User: The target is a Streptomyces NAD(P)-dependent oxidoreductase: MATVGAAVRALGPAGPRVIHMGGGAGLLNDGGVRFFDAPGFPEEFKPYAIGQIQALDAYLALDEGVTWTYLSPPPVHFAPGERTGRYRTGLDRPVAGADGQARISYEDYAAALVDEIETPRHLNRRFTVG

The starting binder is a nanobody: QVQLQESGGGLVQAGGSLRLSCAASGSTFIILRTGWYRQAPGKQRELLASIFSKGSTLYADSVKDRFTISRDNAKNTVYLQINSLKPEDTAVYYCNSRVRLGNDLTEDYWGQGTQVTVSS

Backbone model:
């Protein structure tokens, strides 16, 4: 990982800024259902997914005073790979490629975190990359 | 698509100065940062200076006393002022911009380079 949240603790007009490396299970599929709630979501990943969904809910419930950003990876295809420097951005739905699947390497996910630290574009919201 | 065009290189005597320009053109894009790099024959490309969308700048230690990066937003152009040039500054100078396109794609674009040659 090329980036950590410590780089984003500089004070801004709204106080400290937090960038959270989140989960993808709370993203919505084509039917508007969270991947966590869709048939076949693996039981072994549920505790991690629940924790990340609860964390997002906690961020969404924050009032002013803390500026936050939550970056969801794709729900399934998120693994070590190549650092290409290329990615697409979405909000509540995974960003699918030509094969219909959303994917990103850990390395490109890290590039997206660094981009958000250097140039904030998603204050007080969740976004995703693929 | 975005295109970057460098200009301002050339032959200069040691101690001289040049101003390099990186002009960006294309449809619907937001520049997240622009950096100036150089590559001498047989060496790896090195980052010299960056300017970010909010105007903050970073410099490599090797050049921070002699090089200045700046931006003219009206012209979509980033400049690198290179002063007190030495023969070891001889290289091809490149600009790179990290860009968010209108279809939410983020990627890097490179210019073709401009040659700077410093004679002793």
């Amino acid at each position: 990982m090329a980036t950590v949240g410590a780089a984003v603790r500089a004070l801004g007009p709204a106080g400290p800024r937090v960038i959270h490396m989140g989960g993808g299970a709370g993203l919505l599929n084509d039917g508007g259902v969270r991947f966590f709630d869709a048939p076949g979501f693996p039981e072994e990943f549920k505790p991690y997914a629940i924790g990340q969904i609860q964390a997002l809910d906690a961020y969404l419930a924050l009032d002013e005073g803390v500026t936050w950003t939550y970056l969801s990876p794709p729900p399934v295809h998120f693994a070590p790979g190549e650092r290409t420097g290329r990615y697409r951005t979405g909000l509540d739905r995974p960003v699918a490629g030509a094969d219909g699947q959303a994917r990103i390497s850990y390395e490109d996910y890290a590039a997206a975190l660094v981009d958000e630290i250097e140039t904030p574009r998603h204050l007080n919201r969740r976004f995703t990359v693929g | 698509q975005v295109q970057l065009q460098e200009s301002g290189g050339g032959l200069v005597q040691a101690g001289g100065s040049l101003r390099l320009s990186c002009a960006a053109s294309g449809s619907t894009f937001i520049i997240l940062r622009t950096g100036w790099y150089r590559q001498a024959p047989g060496k790896q490309r090195e980052l010299l200076a960056s300017i970010f969308s909010k105007g903050s700048t970073l410099y490599a230690d090797s050049v921070k006393d002699r090089f200045t990066i700046s931006r003219d937003n009206a012209k979509n152009t980033v400049y690198l002022q290179i002063n007190s040039l030495k023969p070891e500054d001889t290289a091809v100078y490149y600009c790179n911009s990290r860009v968010r396109l209108g279809n939410d794609l983020t990627e890097d674009y490179w210019g073709q380079g401009t040659q700077v040659t410093v004679s002793s």

How does it sit?

Reply: All structures and outcomes here are computed predictions, not measurements. Numbering runs sequentially along each chain, without an antibody scheme.

The binder's CDR3 loop lies along a target strand, Asp104 and Thr106 pairing backbones with target Thr89 and Tyr87. Binder Arg33 forms salt bridges with Asp115 and Glu118 on a target helix, while binder Leu32 and Phe52 rest nearby.

User: Binder Leu32 touches target Thr119, and binder Arg98 bonds to target Gly85 and Asp115. What do Leu32Thr and Arg98Lys do to binding?

Reply: They weaken predicted binding, so the starting design remains the current lead. No reliable pose emerges; lysine may not reproduce arginine's spread of hydrogen bonds, but either swap could be responsible.

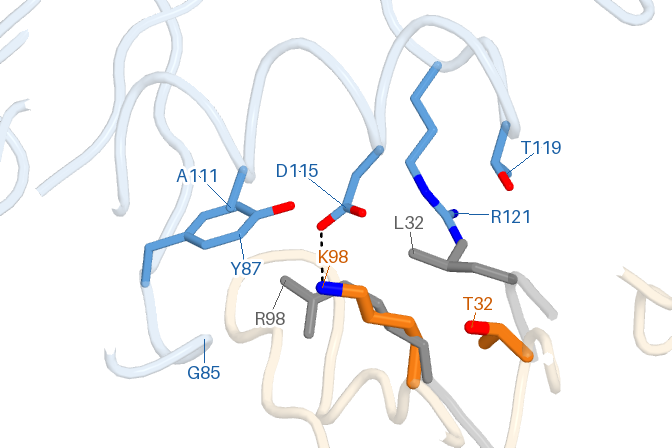
Arg98Lys and Leu32Thr near target Gly85, Asp115 and Thr119, with old side chains gray, new ones orange and target residues blue. Each close-up shows one of several predicted models, with close polar atoms joined by dashes; the text goes by what most predictions agree on, which may be fewer bonds.

User: Binder Asn103 and Thr106 make backbone hydrogen bonds with target Arg88 and Tyr87. Would you estimate that Asn103Asp with Thr106Tyr strengthens, weakens or preserves binding?

Reply: Strengthens, by this estimate, and both swaps carry forward. Binder Tyr106 keeps the backbone pairing, reaches target Thr89 and Asp115, and hydrogen-bonds to target Arg121, as does binder Asp103's backbone. The larger ring plausibly fills space between strand and helix, though the credit cannot be divided.

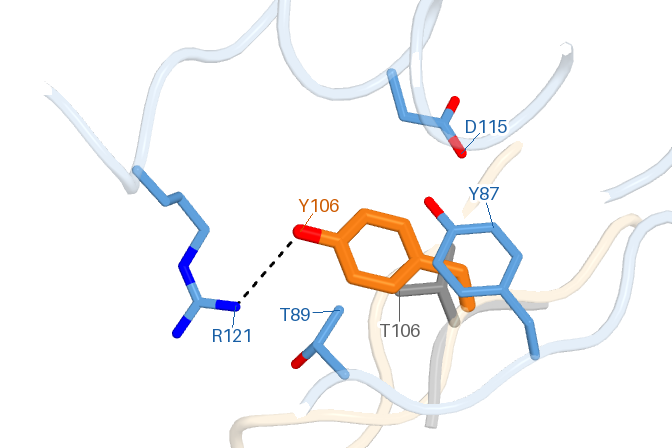
Thr106Tyr among target Tyr87, Thr89, Asp115 and Arg121.

User: Binder Arg100 and Asp103 both contact target Arg121. After Arg100Tyr and Asp103Leu, how well does this design bind?

Reply: Much less well than the current lead, the prediction suggests. Its placement is uncertain; leucine may suit this basic patch less than aspartate does.

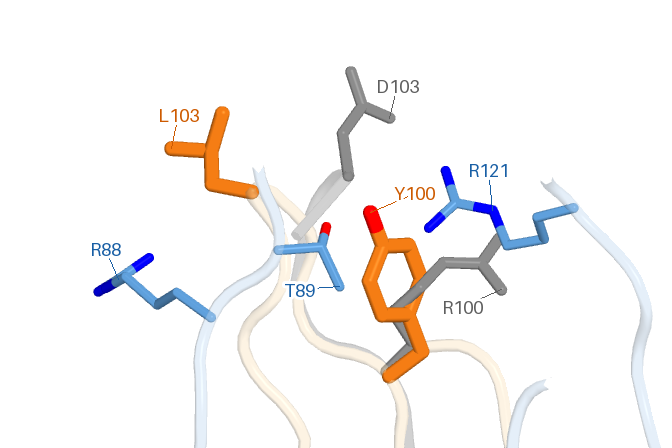
Arg100Tyr and Asp103Leu overlaid on the earlier pose, near target Arg88, Thr89 and Arg121.

User: Binder Lys54 rests against target Pro13, and binder Tyr106 spans strand and helix. What do Lys54Asp and Tyr106His do?

Reply: They sharply weaken modelled binding. Binder Asp54 finds no steady partner, and His106 retains only target Tyr87. That fits tyrosine's reach being useful, although losing lysine may also matter.

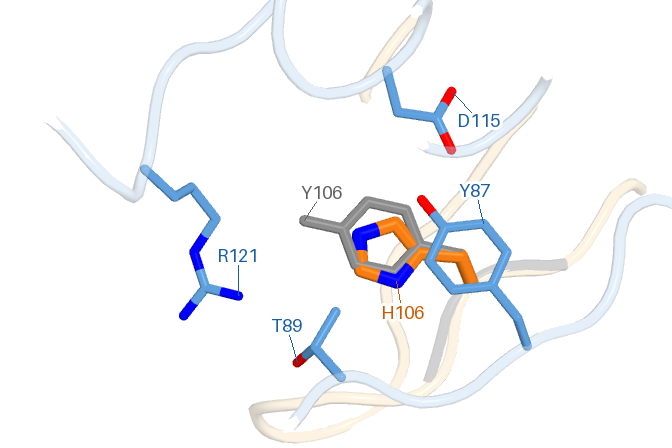
Tyr106His among target Tyr87, Thr89, Asp115 and Arg121.

User: Binder Phe52 touches target Glu118, while binder Leu105 lies against target Arg86 and Arg88. What is your estimate for Phe52Tyr with Leu105Ala?

Reply: Much weaker binding, by this estimate. There is no dependable pose, but alanine is plausibly too short to cover those arginines' hydrocarbon stems.

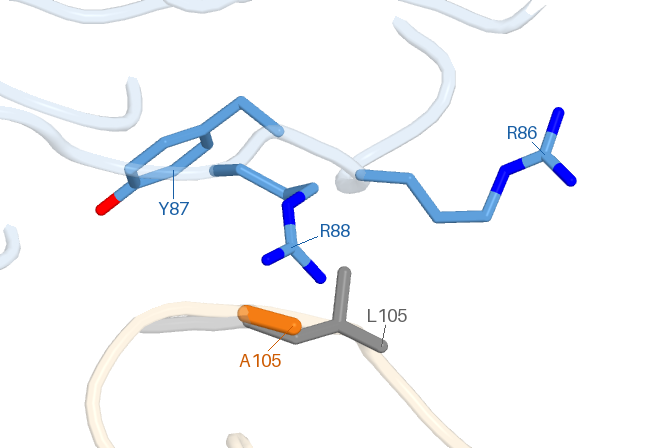
Leu105Ala beside target Arg86, Tyr87 and Arg88.

User: Binder Phe52 meets target Glu118, and binder Asp103 bonds to target Arg121. How is binding after Phe52Tyr and Asp103Asn?

Reply: It is predicted to be weaker than the current lead's. Binder Tyr52 keeps its contact, Asn103 only grazes target Arg88, and binder Asp104 shifts its salt bridge from target Arg88 to Arg121. The reversion may rearrange the loop. This milder loss also hints that Leu105Ala contributes to the previous design's drop.

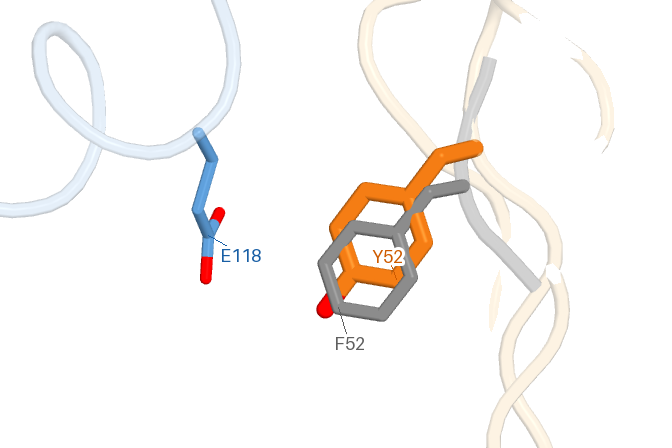
Phe52Tyr beside target Glu118.

User: Binder Arg33 pairs with target Asp115 and Glu118, and binder Asp104 with target Arg88. What do Arg33Phe and Asp104Ser do?

Reply: They greatly weaken predicted binding. The nanobody has no convincing placement, perhaps because both swaps remove charges that complement the target.

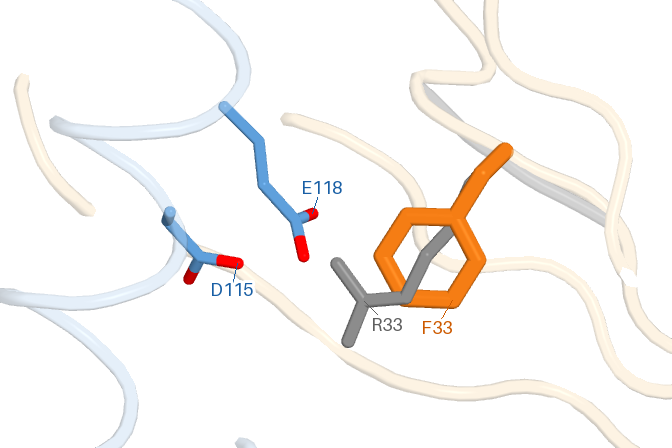
Arg33Phe overlaid on the earlier pose, near target Asp115 and Glu118.

User: Binder Leu32 touches target Thr119, and binder Glu107 salt-bridges target Arg86. Do Leu32Arg and Glu107Asp strengthen, weaken or preserve binding?

Reply: They weaken it greatly, by this estimate. The pose is unresolved; arginine may fit poorly in leucine's place, or the shorter acid may miss its partner.

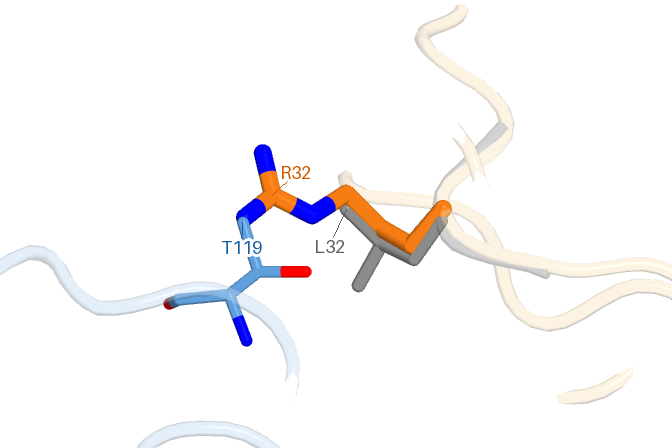
Leu32Arg overlaid on the earlier pose, beside target Thr119.

User: Binder Leu32 meets target Thr119, while binder Asp104 holds target Arg88 and Thr89. How is binding after Leu32Ile and Asp104Glu?

Reply: It is expected to be far weaker. Binder Ile32 only brushes target Thr119, and binder Glu104 keeps the backbone pairing but loses the salt bridge. Shape and length seem to matter even when chemistry is conserved.

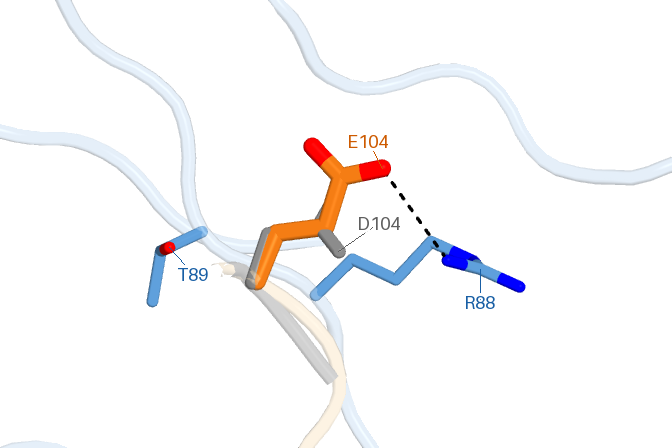
Asp104Glu beside target Arg88 and Thr89.

User: Binder Phe52 leans on target Glu118, and binder Asp108 hardly reaches target Gly85. What do Phe52Leu and Asp108Glu do?

Reply: They strengthen predicted binding, making this design the current lead. Binder Leu52 keeps the contact, while Glu108 gains a salt bridge with target Arg83. Glutamate's extra carbon plausibly supplies the reach, though neither swap is tested alone.

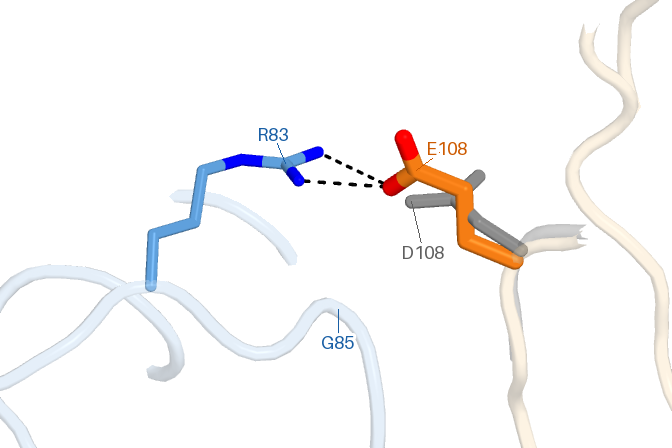
Asp108Glu near target Arg83 and Gly85.

User: Binder Leu52 touches target Glu118, and binder Arg100 lies against the like-charged target Arg121. What is your estimate for Leu52Ile with Arg100Trp?

Reply: Binding weakens considerably, by this estimate. Both new side chains keep those partners, but binder Lys54 leaves target Pro13 and binder Asp103 loses its bond to target Arg121. Small loop shifts may outweigh the packing gained elsewhere.

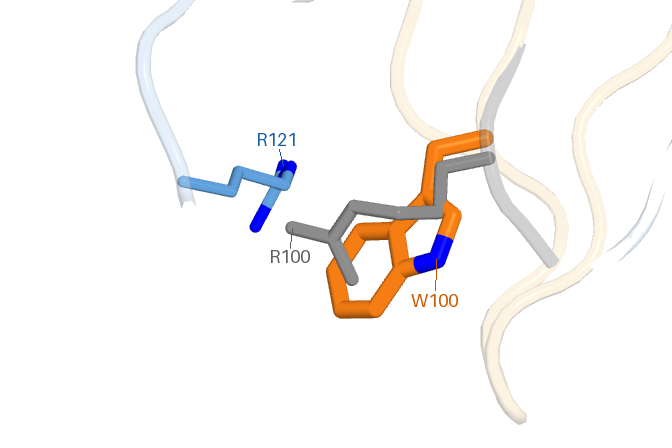
Arg100Trp beside target Arg121.

User: Binder Arg100 and Tyr106 both meet target Arg121, with the ring also covering strand and helix. How is binding after Arg100Ser and Tyr106Gly?

Reply: Probably far weaker, as modelled. No trustworthy pose results. Both swaps remove contact surface, and glycine may loosen the paired backbone.

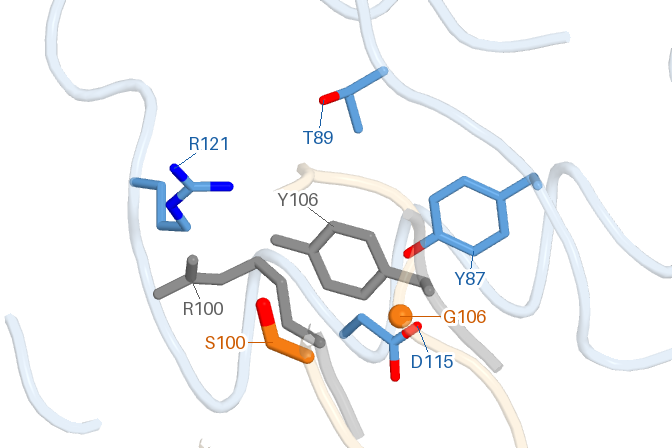
Tyr106Gly and Arg100Ser overlaid on the earlier pose, near target Tyr87, Thr89, Asp115 and Arg121.

User: Binder Leu52 contacts target Glu118, and binder Ser53 skims target Thr119. What do Leu52Arg and Ser53Arg do?

Reply: They weaken computed binding. Binder Arg52 adds a salt bridge to target Glu118, and binder Arg53 still makes scant contact, so the contacts do not explain the loss.

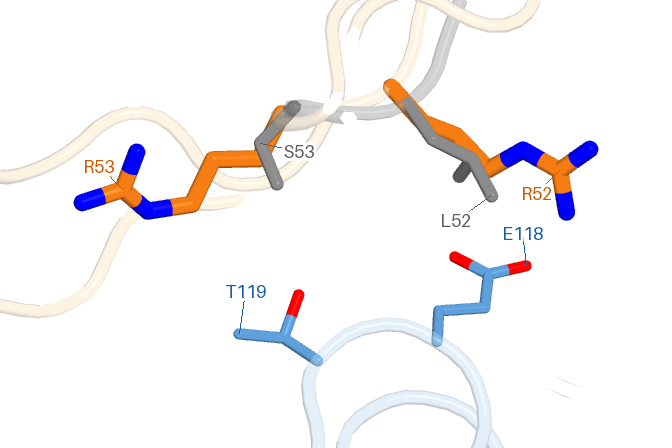
Leu52Arg and Ser53Arg near target Glu118 and Thr119.

User: Binder Arg33 salt-bridges target Glu118, and binder Leu105 covers target Arg86 and Arg88. Do Arg33His and Leu105Met strengthen, weaken or preserve binding?

Reply: They weaken it sharply, by this estimate. Binder His33 offers a hydrogen bond in place of the salt bridge, Met105 misses target Arg86, and binder Tyr106 loses its bond to target Arg121. Lost charge and poorer fit may both contribute.

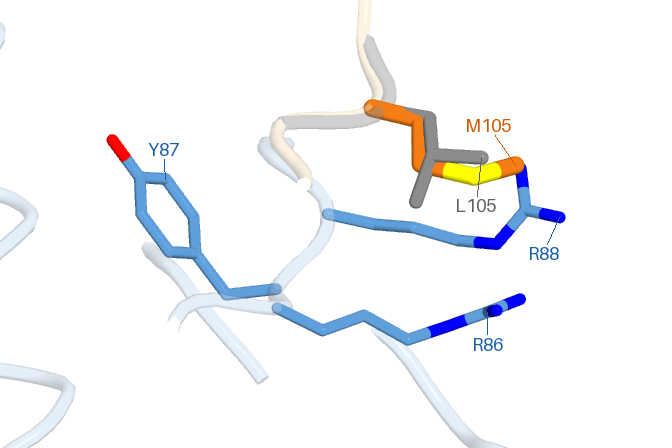
Leu105Met beside target Arg86, Tyr87 and Arg88.

User: Binder Leu32 and Arg33 engage target Thr119 and Glu118. How is binding after Leu32Tyr and Arg33Ser?

Reply: It is predicted to be much weaker. The binder cannot be placed with confidence; serine cannot supply the salt bridge, and tyrosine may crowd the end of the helix.

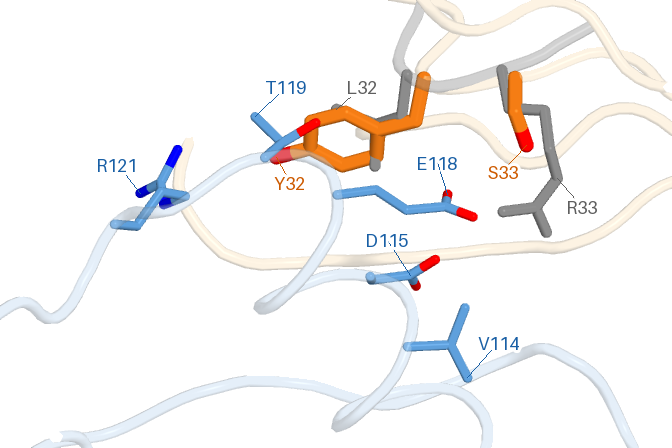
Leu32Tyr and Arg33Ser near target Asp115, Glu118 and Thr119.

User: Which design comes out best overall?

Reply: The one carrying Phe52Leu, Asn103Asp, Thr106Tyr and Asp108Glu. It has a confidently modelled interface and is predicted to bind far better than the start.

Its sequence is: QVQLQESGGGLVQAGGSLRLSCAASGSTFIILRTGWYRQAPGKQRELLASILSKGSTLYADSVKDRFTISRDNAKNTVYLQINSLKPEDTAVYYCNSRVRLGDDLYEEYWGQGTQVTVSS

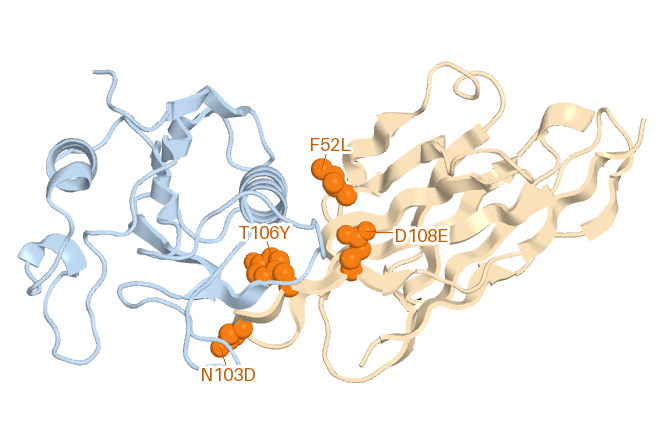
The whole final complex, with the target pale blue, the binder pale orange and side chains that differ from the start as orange spheres.

User: What does this target want from a binder?

Reply: The predictions favor a CDR3 that pairs backbones with target Tyr87 and Thr89, with binder Tyr106 reaching toward the helix and Leu105 covering arginine stems. They favor acids of suitable length: binder Asp104, Glu107 and Glu108 meet target Arg88, Arg86 and Arg83, while binder Asp103 sits by target Arg121. Binder Arg33 and Arg98 complement target Glu118 and Asp115, with leucines at binder positions 32 and 52 providing packing.

Because the swaps come in pairs, each preference is an inference. Still, the predictions argue against shrinking binder positions 105 and 106, removing paired charges, replacing binder Arg100 merely to relieve repulsion, or assuming that similar side chains are interchangeable.